# Minibinder mutations at a nucleotidyltransferase interface

The target was a bacterial polymerase beta nucleotidyltransferase domain-containing protein.

Target sequence: MPEGSSNNGRKKKEKKEVLRPLVHSLREALGENLVALVLFGSRARGERRRASDWDIFVLARSLPDSPMKRYGRLRSLSKEEPEGGVSFLAKTQTEFEEGFPSFYLDLALDGVILYDSDGYMDSKLRRIREIIKETGLKRERIPGGFFWDWKKYPGPDWEIRWKGFEVGG

Starting binder: MSLIERLLRRLNPEEREKFLRILRRAGFGSDDLDALVFAFWKLSTEKNPRLAEIVRRFVEEVEEERRRR

Backbone model:
Amino acid sequence: MPEGSSNNGRKKKEKKEVLRPLVHSLREALGENLVALVLFGSRARGERRRASDWDIFVLARSLPDSPMKRYGRLRSLSKEEPEGGVSFLAKTQTEFEEGFPSFYLDLALDGVILYDSDGYMDSKLRRIREIIKETGLKRERIPGGFFWDWKKYPGPDWEIRWKGFEVGG
Amino acid sequence: MSLIERLLRRLNPEEREKFLRILRRAGFGSDDLDALVFAFWKLSTEKNPRLAEIVRRFVEEVEEERRRR
């Protein structure tokens, strides 16, 4: 007898349903400017905490230069927020491609794609997961968050970029 | 001095711990104002409006500094 069902798939469906009104509002307001929306943080990881908010990564083609103006714009659009509230982290597509902060590693492990124009974000998250394999980095839980550490330290001359992992210059 | 270090100097020990916990989860560099705005969002949805206001004012101060260039 086959046992169990994909509990992970059902939980992703539930999160997407809760966030559907917010996603709809953002898509209507931003139109073609919206590249992707990704749930991250404790809700994406399935870590149940009372009253925790929903952490949303917003990727757009263009955004105001001022981070506080980005906040004002997104706040004005987030009237359909779920219980617990929403916290946005917003970047332009250009900004997303210019660097490789450790946040992207977390995004690839935990992220739940809520909206993805043309499969751009799915492709990027898959690429990050490939890079994780190349680097041999492993995420460790620590008090207050996570830490990425090497299974085998490659020495001081390393670099992670979208193009790949490099050692020894 | 990094933006994070400048902000931490305005905080008491309890505020510093809460703020740093948020930033560790975000994994952003020390000069990323969007990460600080994300911290402001999270603090605004929690019962810590005082810390949220400190972060907001700091971000606006840095934005003003950058406009003067």
């Amino acid at each position: 007898m086959p046992e169990g069902s994909s509990n992970n798939g059902r939980k992703k469906k539930e999160k997407k349903e809760v966030l559907r009104p917010l996603v709809h509002s953002l898509r209507e307001a931003l139109g073609e400017n919206l590249v992707a929306l990704v749930l991250f943080g404790s809700r994406a990881r399935g870590e149940r905490r009372r009253a925790s908010d929903w952490d949303i990564f917003v990727l757009a083609r263009s955004l105001p230069d001022s981070p506080m103006k980005r906040y004002g714009r997104l706040r004005s659009l987030s009237k359909e927020e779920p219980e617990g509230g929403v916290s946005f982290l917003a970047k332009t597509q250009t900004e997303f491609e210019e660097g490789f902060p450790s946040f992207y590693l977390d995004l690839a492990l935990d992220g739940v794609i809520l909206y993805d124009s043309d499969g751009y974000m799915d492709s990027k998250l898959r690429r990050i997961r490939e890079i994780i394999k190349e680097t041999g980095l492993k995420r460790e839980r620590i008090p207050g968050g996570f830490f990425w550490d090497w299974k085998k330290y490659p020495g001081p001359d390393w670099e992670i970029r979208w193009k790949g992992f490099e050692v020894g210059g | 001095m990094s933006l994070i270090e400048r902000l931490l100097r305005r905080l008491n020990p309890e505020e510093r711990e809460k703020f740093l916990r948020i930033l560790r989860r975000a994994g952003f560099g020390s000069d990323d104002l969007d990460a600080l705005v994300f911290a402001f969002w999270k603090l605004s949805t929690e019962k810590n409006p005082r810390l949220a206001e400190i972060v907001r004012r700091f971000v606006e101060e840095v934005e003003e500094e950058r406009r003067r260039r």

All structures and binding effects described here were computed, and none was measured.

## The binder's loop and the face of helix 3

Variant 1 changed the starting binder, the initial reference, by R to L at position 25, V to I at 37, F to I at 38 and E to K at 60. Binder F38 had rested against target F40, D55, S87, F88 and L89, and V37 against target P67 and Y71. R25 had been near target R49, and E60 had grazed target M68. The variant was predicted to bind worse. I38 kept only target F40 and S87, and I37 lost target Y71, suggesting that isoleucine fitted this surface less well.

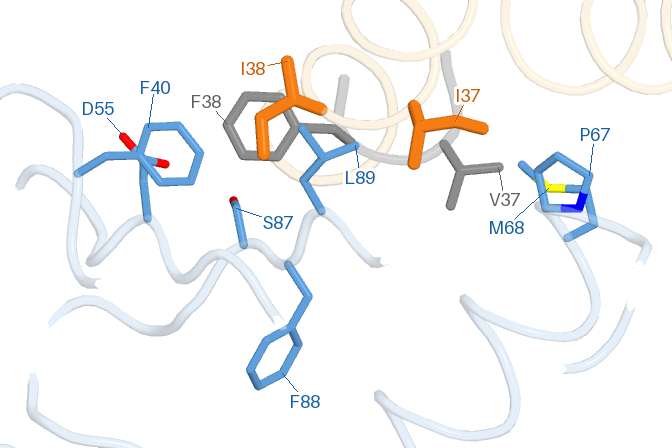
F to I at position 38 and V to I at 37, with old side chains gray, new ones orange and target residues, including F40, P67 and S87, blue. Each close-up shows one of several predicted models, with close polar atoms joined by dashes; some don't hold up in repeat predictions, and the text doesn't count them.

Variant 2 was G to S at position 27, where the binder's backbone had hydrogen-bonded to target S102 and F103. Predicted binding hardly changed, and the reference stayed. S27 made no lasting contact, but a new hydrogen bond from binder T45 to the target's V86 backbone may have compensated.

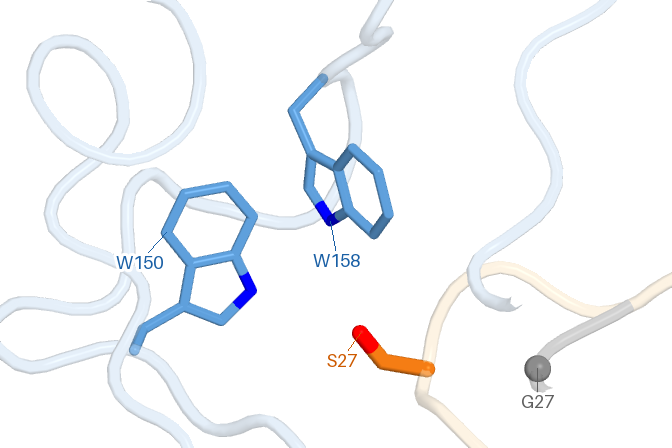
G to S at position 27 with target W150 and W158, the old binder overlaid on the new pose.

Variant 3 was D to P at position 34. The aspartate had touched target P67 and formed salt bridges with target R70 and K91. The modelled interface deteriorated sharply. P34 touched only target K91, and binder V37 and W41 lost target Y71 and L74, respectively. Proline restricts the backbone and may have disturbed how helix 3 sat.

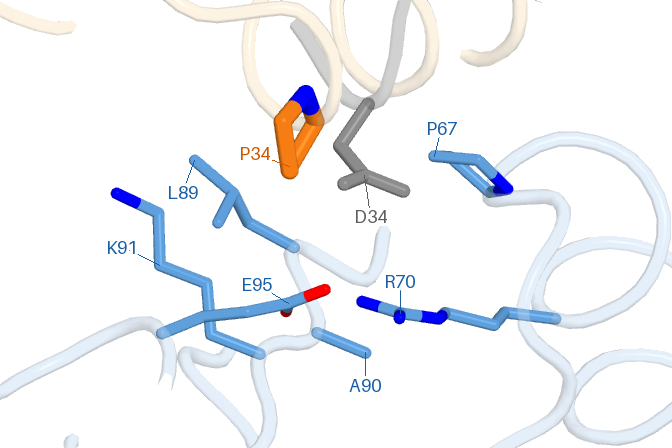
D to P at position 34, with target P67, R70 and K91.

Variant 4 combined V to I at positions 37 and 59, F to I at 38 and W to F at 41. Alongside the V37 and F38 contacts, binder W41 had covered target Y71, L74, R75, S87 and F88, and V59 had met target M68. It was far inferior by the score. F41 lost target L74 and R75, and I38 retained only target F40 and L89. Shrinking both aromatics probably left the interface underpacked.

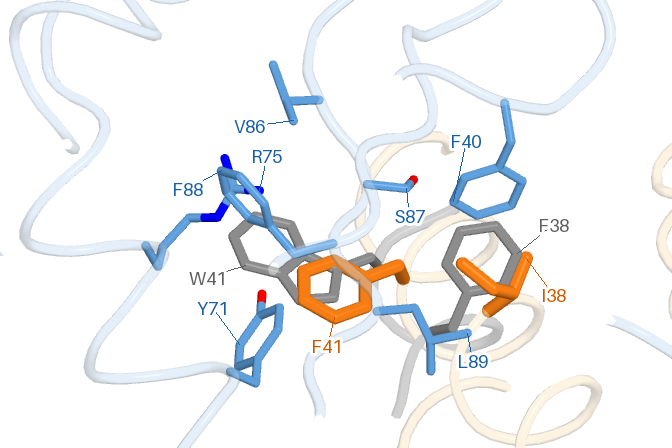
W to F at position 41 and F to I at 38, with target F40, Y71, F88 and L89.

Variant 5 made R to H at position 24, F to Y at 28, K to M at 42 and V to P at 59. In that order, the old residues had brushed target P143 and G144, contacted L89 and F103, formed salt bridges with D53 and D55, and touched M68. The mutations were predicted to impair binding severely. No reliable placement emerged, so contacts could not explain this, though the lost charge and a proline within helix 4 were plausible causes.

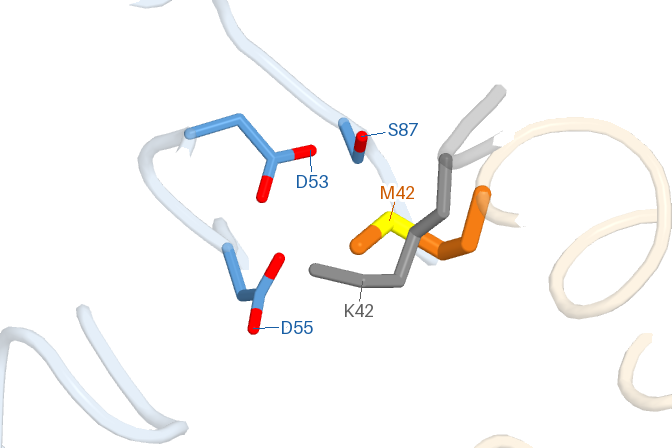
K to M at position 42, overlaid on the earlier pose with target D53, D55 and S87.

## Around target F103 and M68

Variant 6 paired A to Y at position 26 with F to Y at 40. Binder A26 had skimmed target F103, and binder F40 had lain against target M68 and Y71. The modelled interface improved, making this the reference. Y26 reached target F40 and hydrogen-bonded to target D55, while Y40 kept the same partners. The added contacts pointed to Y26, although neither mutation was tested alone.

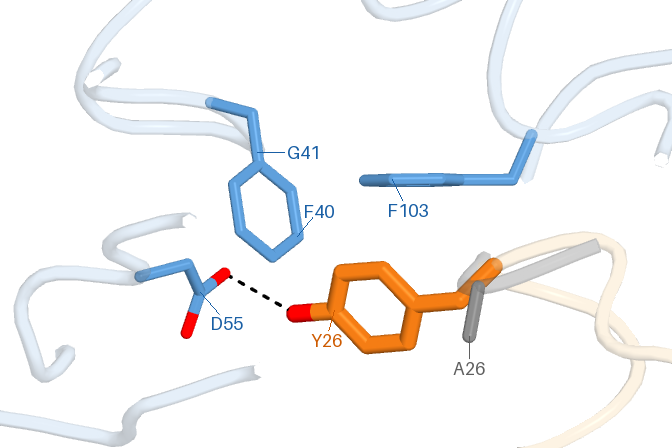
A to Y at position 26, with target F40, G41, D55 and F103.

Variant 7 introduced D to E at position 32, L to M at 33, Y to Q at 40 and E to Q at 63. Binder D32 had paired with target K91, L33 had touched target P67, and Y40 had covered target M68 and Y71. E63 had hydrogen-bonded to target S66 and the M68 backbone. Predicted binding was much worse. The complex was too uncertain to read contacts from, but losing the ring at 40 may have contributed.

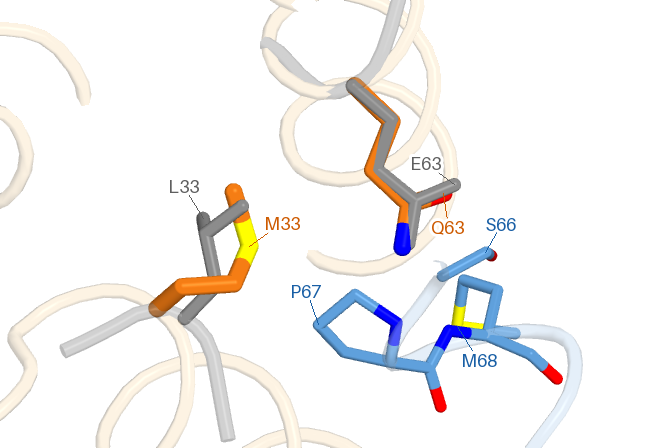
E to Q at position 63 and L to M at 33, overlaid on the earlier pose with target S66, P67 and M68.

Variant 8 was F to L at position 28, whose ring had leaned on target L89 and F103. It was about level by the score and was not kept. L28 had no stable partner, so those contacts apparently added little.

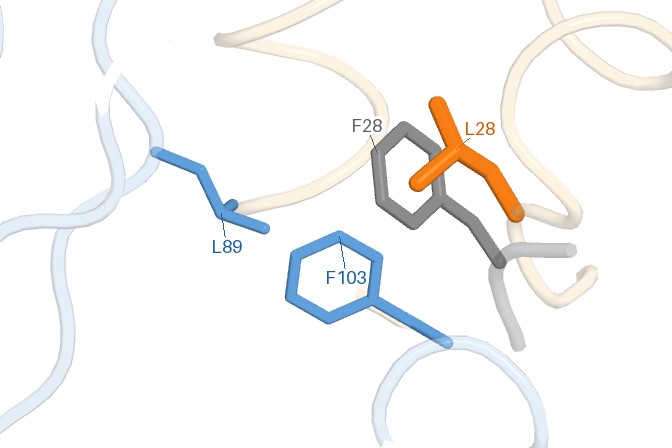
F to L at position 28, with target L89 and F103.

Variant 9 made V to F at position 59, which had touched target M68. This was predicted to impair binding. F59 still met M68, but binder D34, Y40 and W41 lost packing against target K91, Y71 and L74, respectively. The bulkier residue may have nudged helix 3 aside.

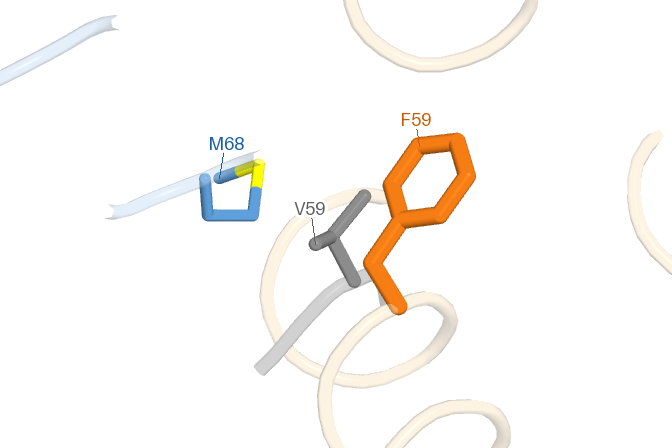
V to F at position 59, with target M68.

Variant 10 was Y to W at position 40, over target M68 and Y71. It was superior by the score and became the reference. W40 kept both partners, perhaps covering them more fully. Neighbouring binder W41 exchanged packing against target L74 and F88 for hydrogen bonds to target Y71 and the V86 backbone.

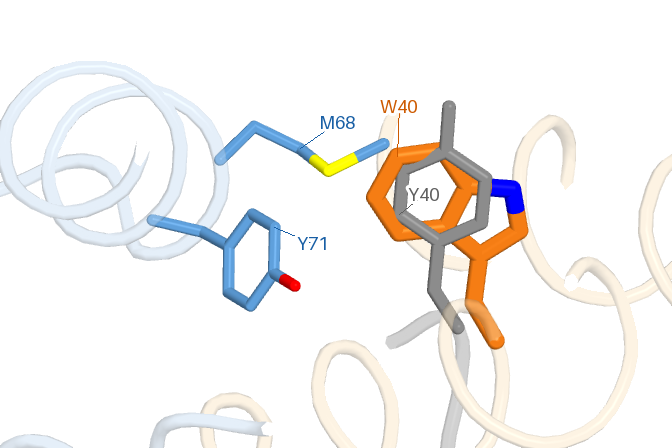
Y to W at position 40, with target M68 and Y71.

## Helix 3 and the target strand around S87

Variant 11 combined K to A at position 18, F to V at 19, W to Q at 41 and T to R at 45. Of these, only W41 had held steady contacts, with target Y71, R75, V86 and S87. The variant was predicted to bind better, and all its mutations were carried forward. Q41 hydrogen-bonded to the target's F88 backbone. Binder R45 formed a salt bridge with target D53 and hydrogen bonds to target S87 and the G84 and V86 backbones. This polar network probably outweighed repulsion from nearby target R75, though no mutation was isolated.

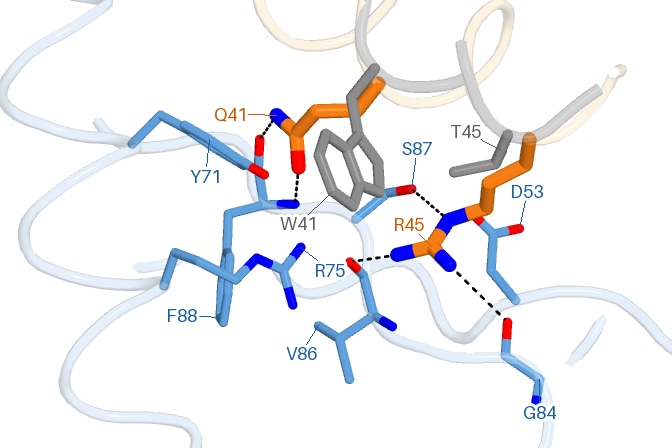
W to Q at position 41 and T to R at 45, with target D53, G84, V86, S87 and F88.

Variant 12 made D to N at position 34, W to F at 40, R to S at 45 and R to E at 66. Binder D34 had paired with target R70 and K91, W40 had covered target M68 and Y71, and R45 had held its polar network. R66 had no steady partner. The modelled interface deteriorated. N34 kept only target P67, and S45 only target D53. The reduced network and smaller ring were likely contributors.

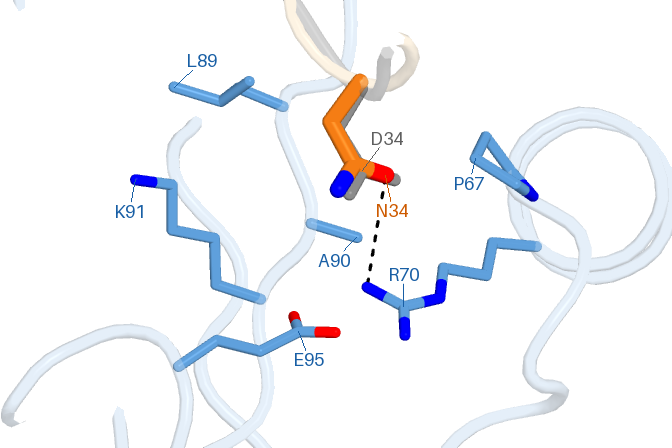
D to N at position 34, with target P67, R70 and K91.

Variant 13 paired Q to T at position 41 with E to G at 60. Binder Q41 had engaged target Y71, S87 and F88, while E60 had scarcely reached target M68. It was inferior by the score. T41 touched only target Y71, apparently too short to reach the strand, and glycine may also have loosened helix 4.

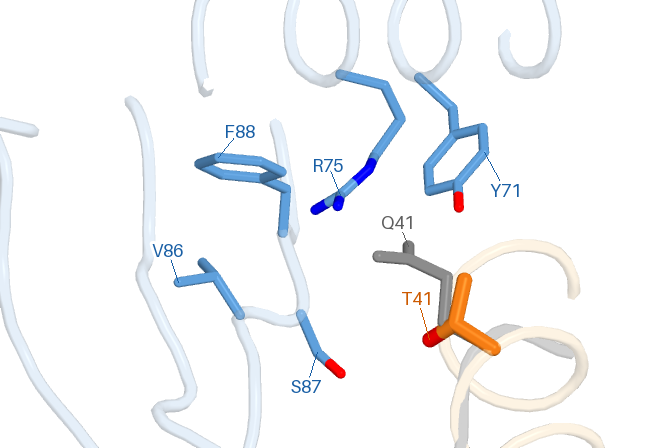
Q to T at position 41, with target Y71, S87 and F88.

Variant 14 introduced G to D at position 29, which had grazed target P101, and R to P at 45, which had linked target D53 and residues 84 to 87. Binding was predicted to be worse. D29 still only grazed target P101, while P45 lost the whole network and may have distorted its helix.

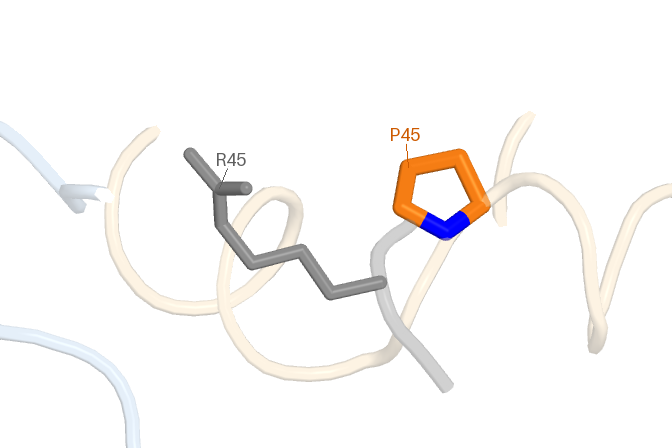
R to P at position 45, the old binder overlaid on the new pose.

## The binder's loop and the patch around target K91

Variant 15 repeated G to D at position 29, near target P101, with A to V at 39, which had no regular contact. The modelled interface was essentially unchanged, and the reference stood. Neither residue gained a partner, which suggested that proline had caused the previous decline.

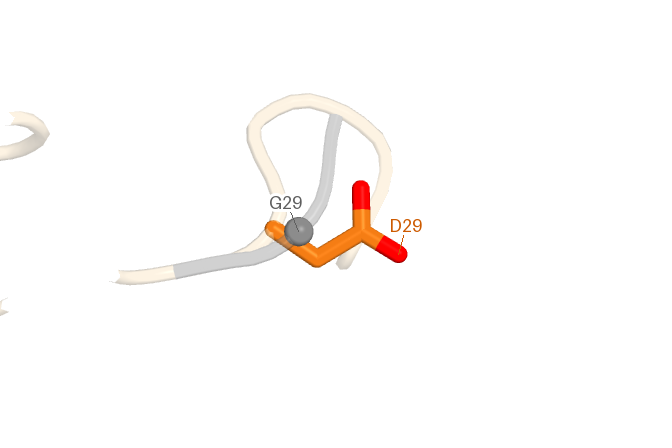
G to D at position 29 of the binder.

Variant 16 was D to S at position 34, the salt-bridge partner of target R70 and K91. Predicted binding stayed about the same, and D34 was retained. S34 made only glancing contacts, so the salt bridges seemed dispensable here. Their loss alone was therefore unlikely to explain variants 3 and 12.

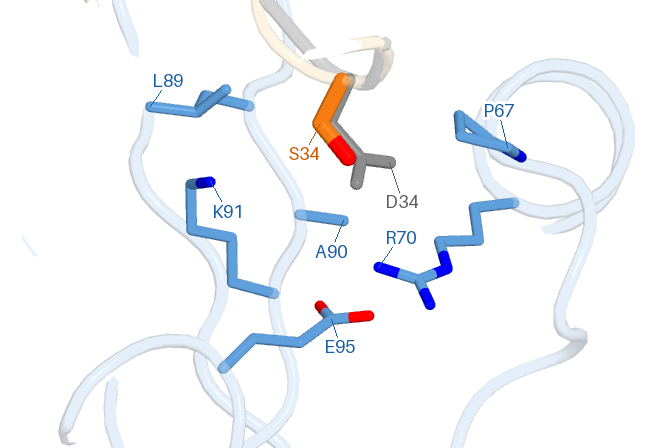
D to S at position 34, with target P67, R70 and K91.

Variant 17 combined that same D to S at position 34 with R to Q at 69, a terminal residue without steady contacts. It too was roughly level by the score and was not adopted. S34 again skimmed the target and Q69 found no partner, supporting the same reading.

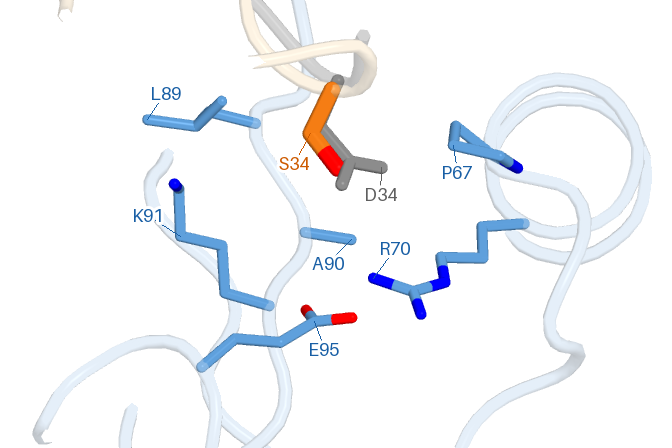
D to S at position 34, with target R70, K91 and E95.

Variant 18 made R to K at position 25, F to R at 28, L to Y at 33 and E to R at 63. Respectively, the old residues had hydrogen-bonded to the target's G144 backbone, contacted its L89 and F103, touched its P67, and hydrogen-bonded to its S66 and M68. The variant was predicted to bind far worse. Those hydrogen bonds disappeared, R28 found no stable partner, and binder D32 lost its salt bridge to target K91. A new salt bridge from R63 to target D65 apparently could not compensate.

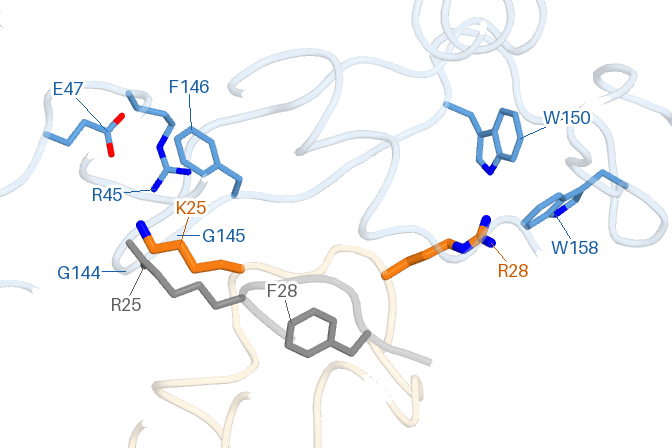
R to K at position 25 and F to R at 28, with target R45, G144, F146 and W150.

## The whole interface

Variant 11 was the best design overall, far superior to the start by the score and with a confidently modelled interface. It carried A18, V19, Y26, W40, Q41 and R45.

Final binder: MSLIERLLRRLNPEEREAVLRILRRYGFGSDDLDALVFAWQKLSREKNPRLAEIVRRFVEEVEEERRRR

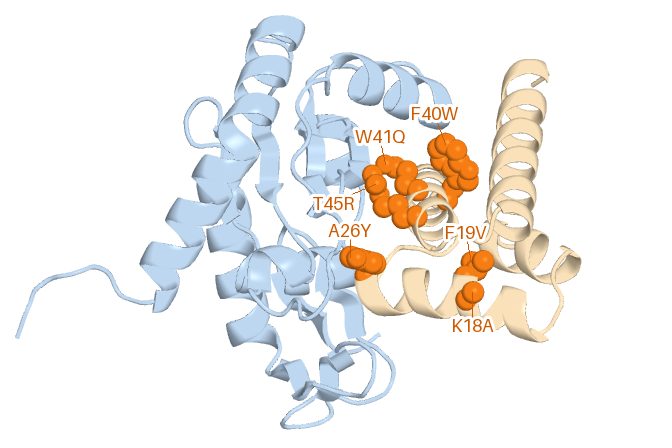
The final complex, with the target pale blue, the binder pale orange and side chains that differ from the start as orange spheres.

The predictions favored a binder whose helix 3 combined aromatic packing with long polar side chains. W40 covered target M68 and Y71, and F38 lay against target F40 and residues 87 to 89. Q41 and R45, introduced together, hydrogen-bonded to the target backbone, while binder K42 and R45 supplied positive charge near target D53 and D55. On the flanks, the favored design had Y26 reaching target D55, a compact V59 beside target M68, and E63 hydrogen-bonding to target S66 and M68. Of these preferences, only those at 40 and 59 were tested singly.

The predictions tolerated serine at binder position 27 or 34 and leucine at 28. They disfavored proline in the contacting helices, a bulky ring at 59, and combinations that put smaller side chains at 38, 40 or 45, threonine at 41, or a replacement for E63.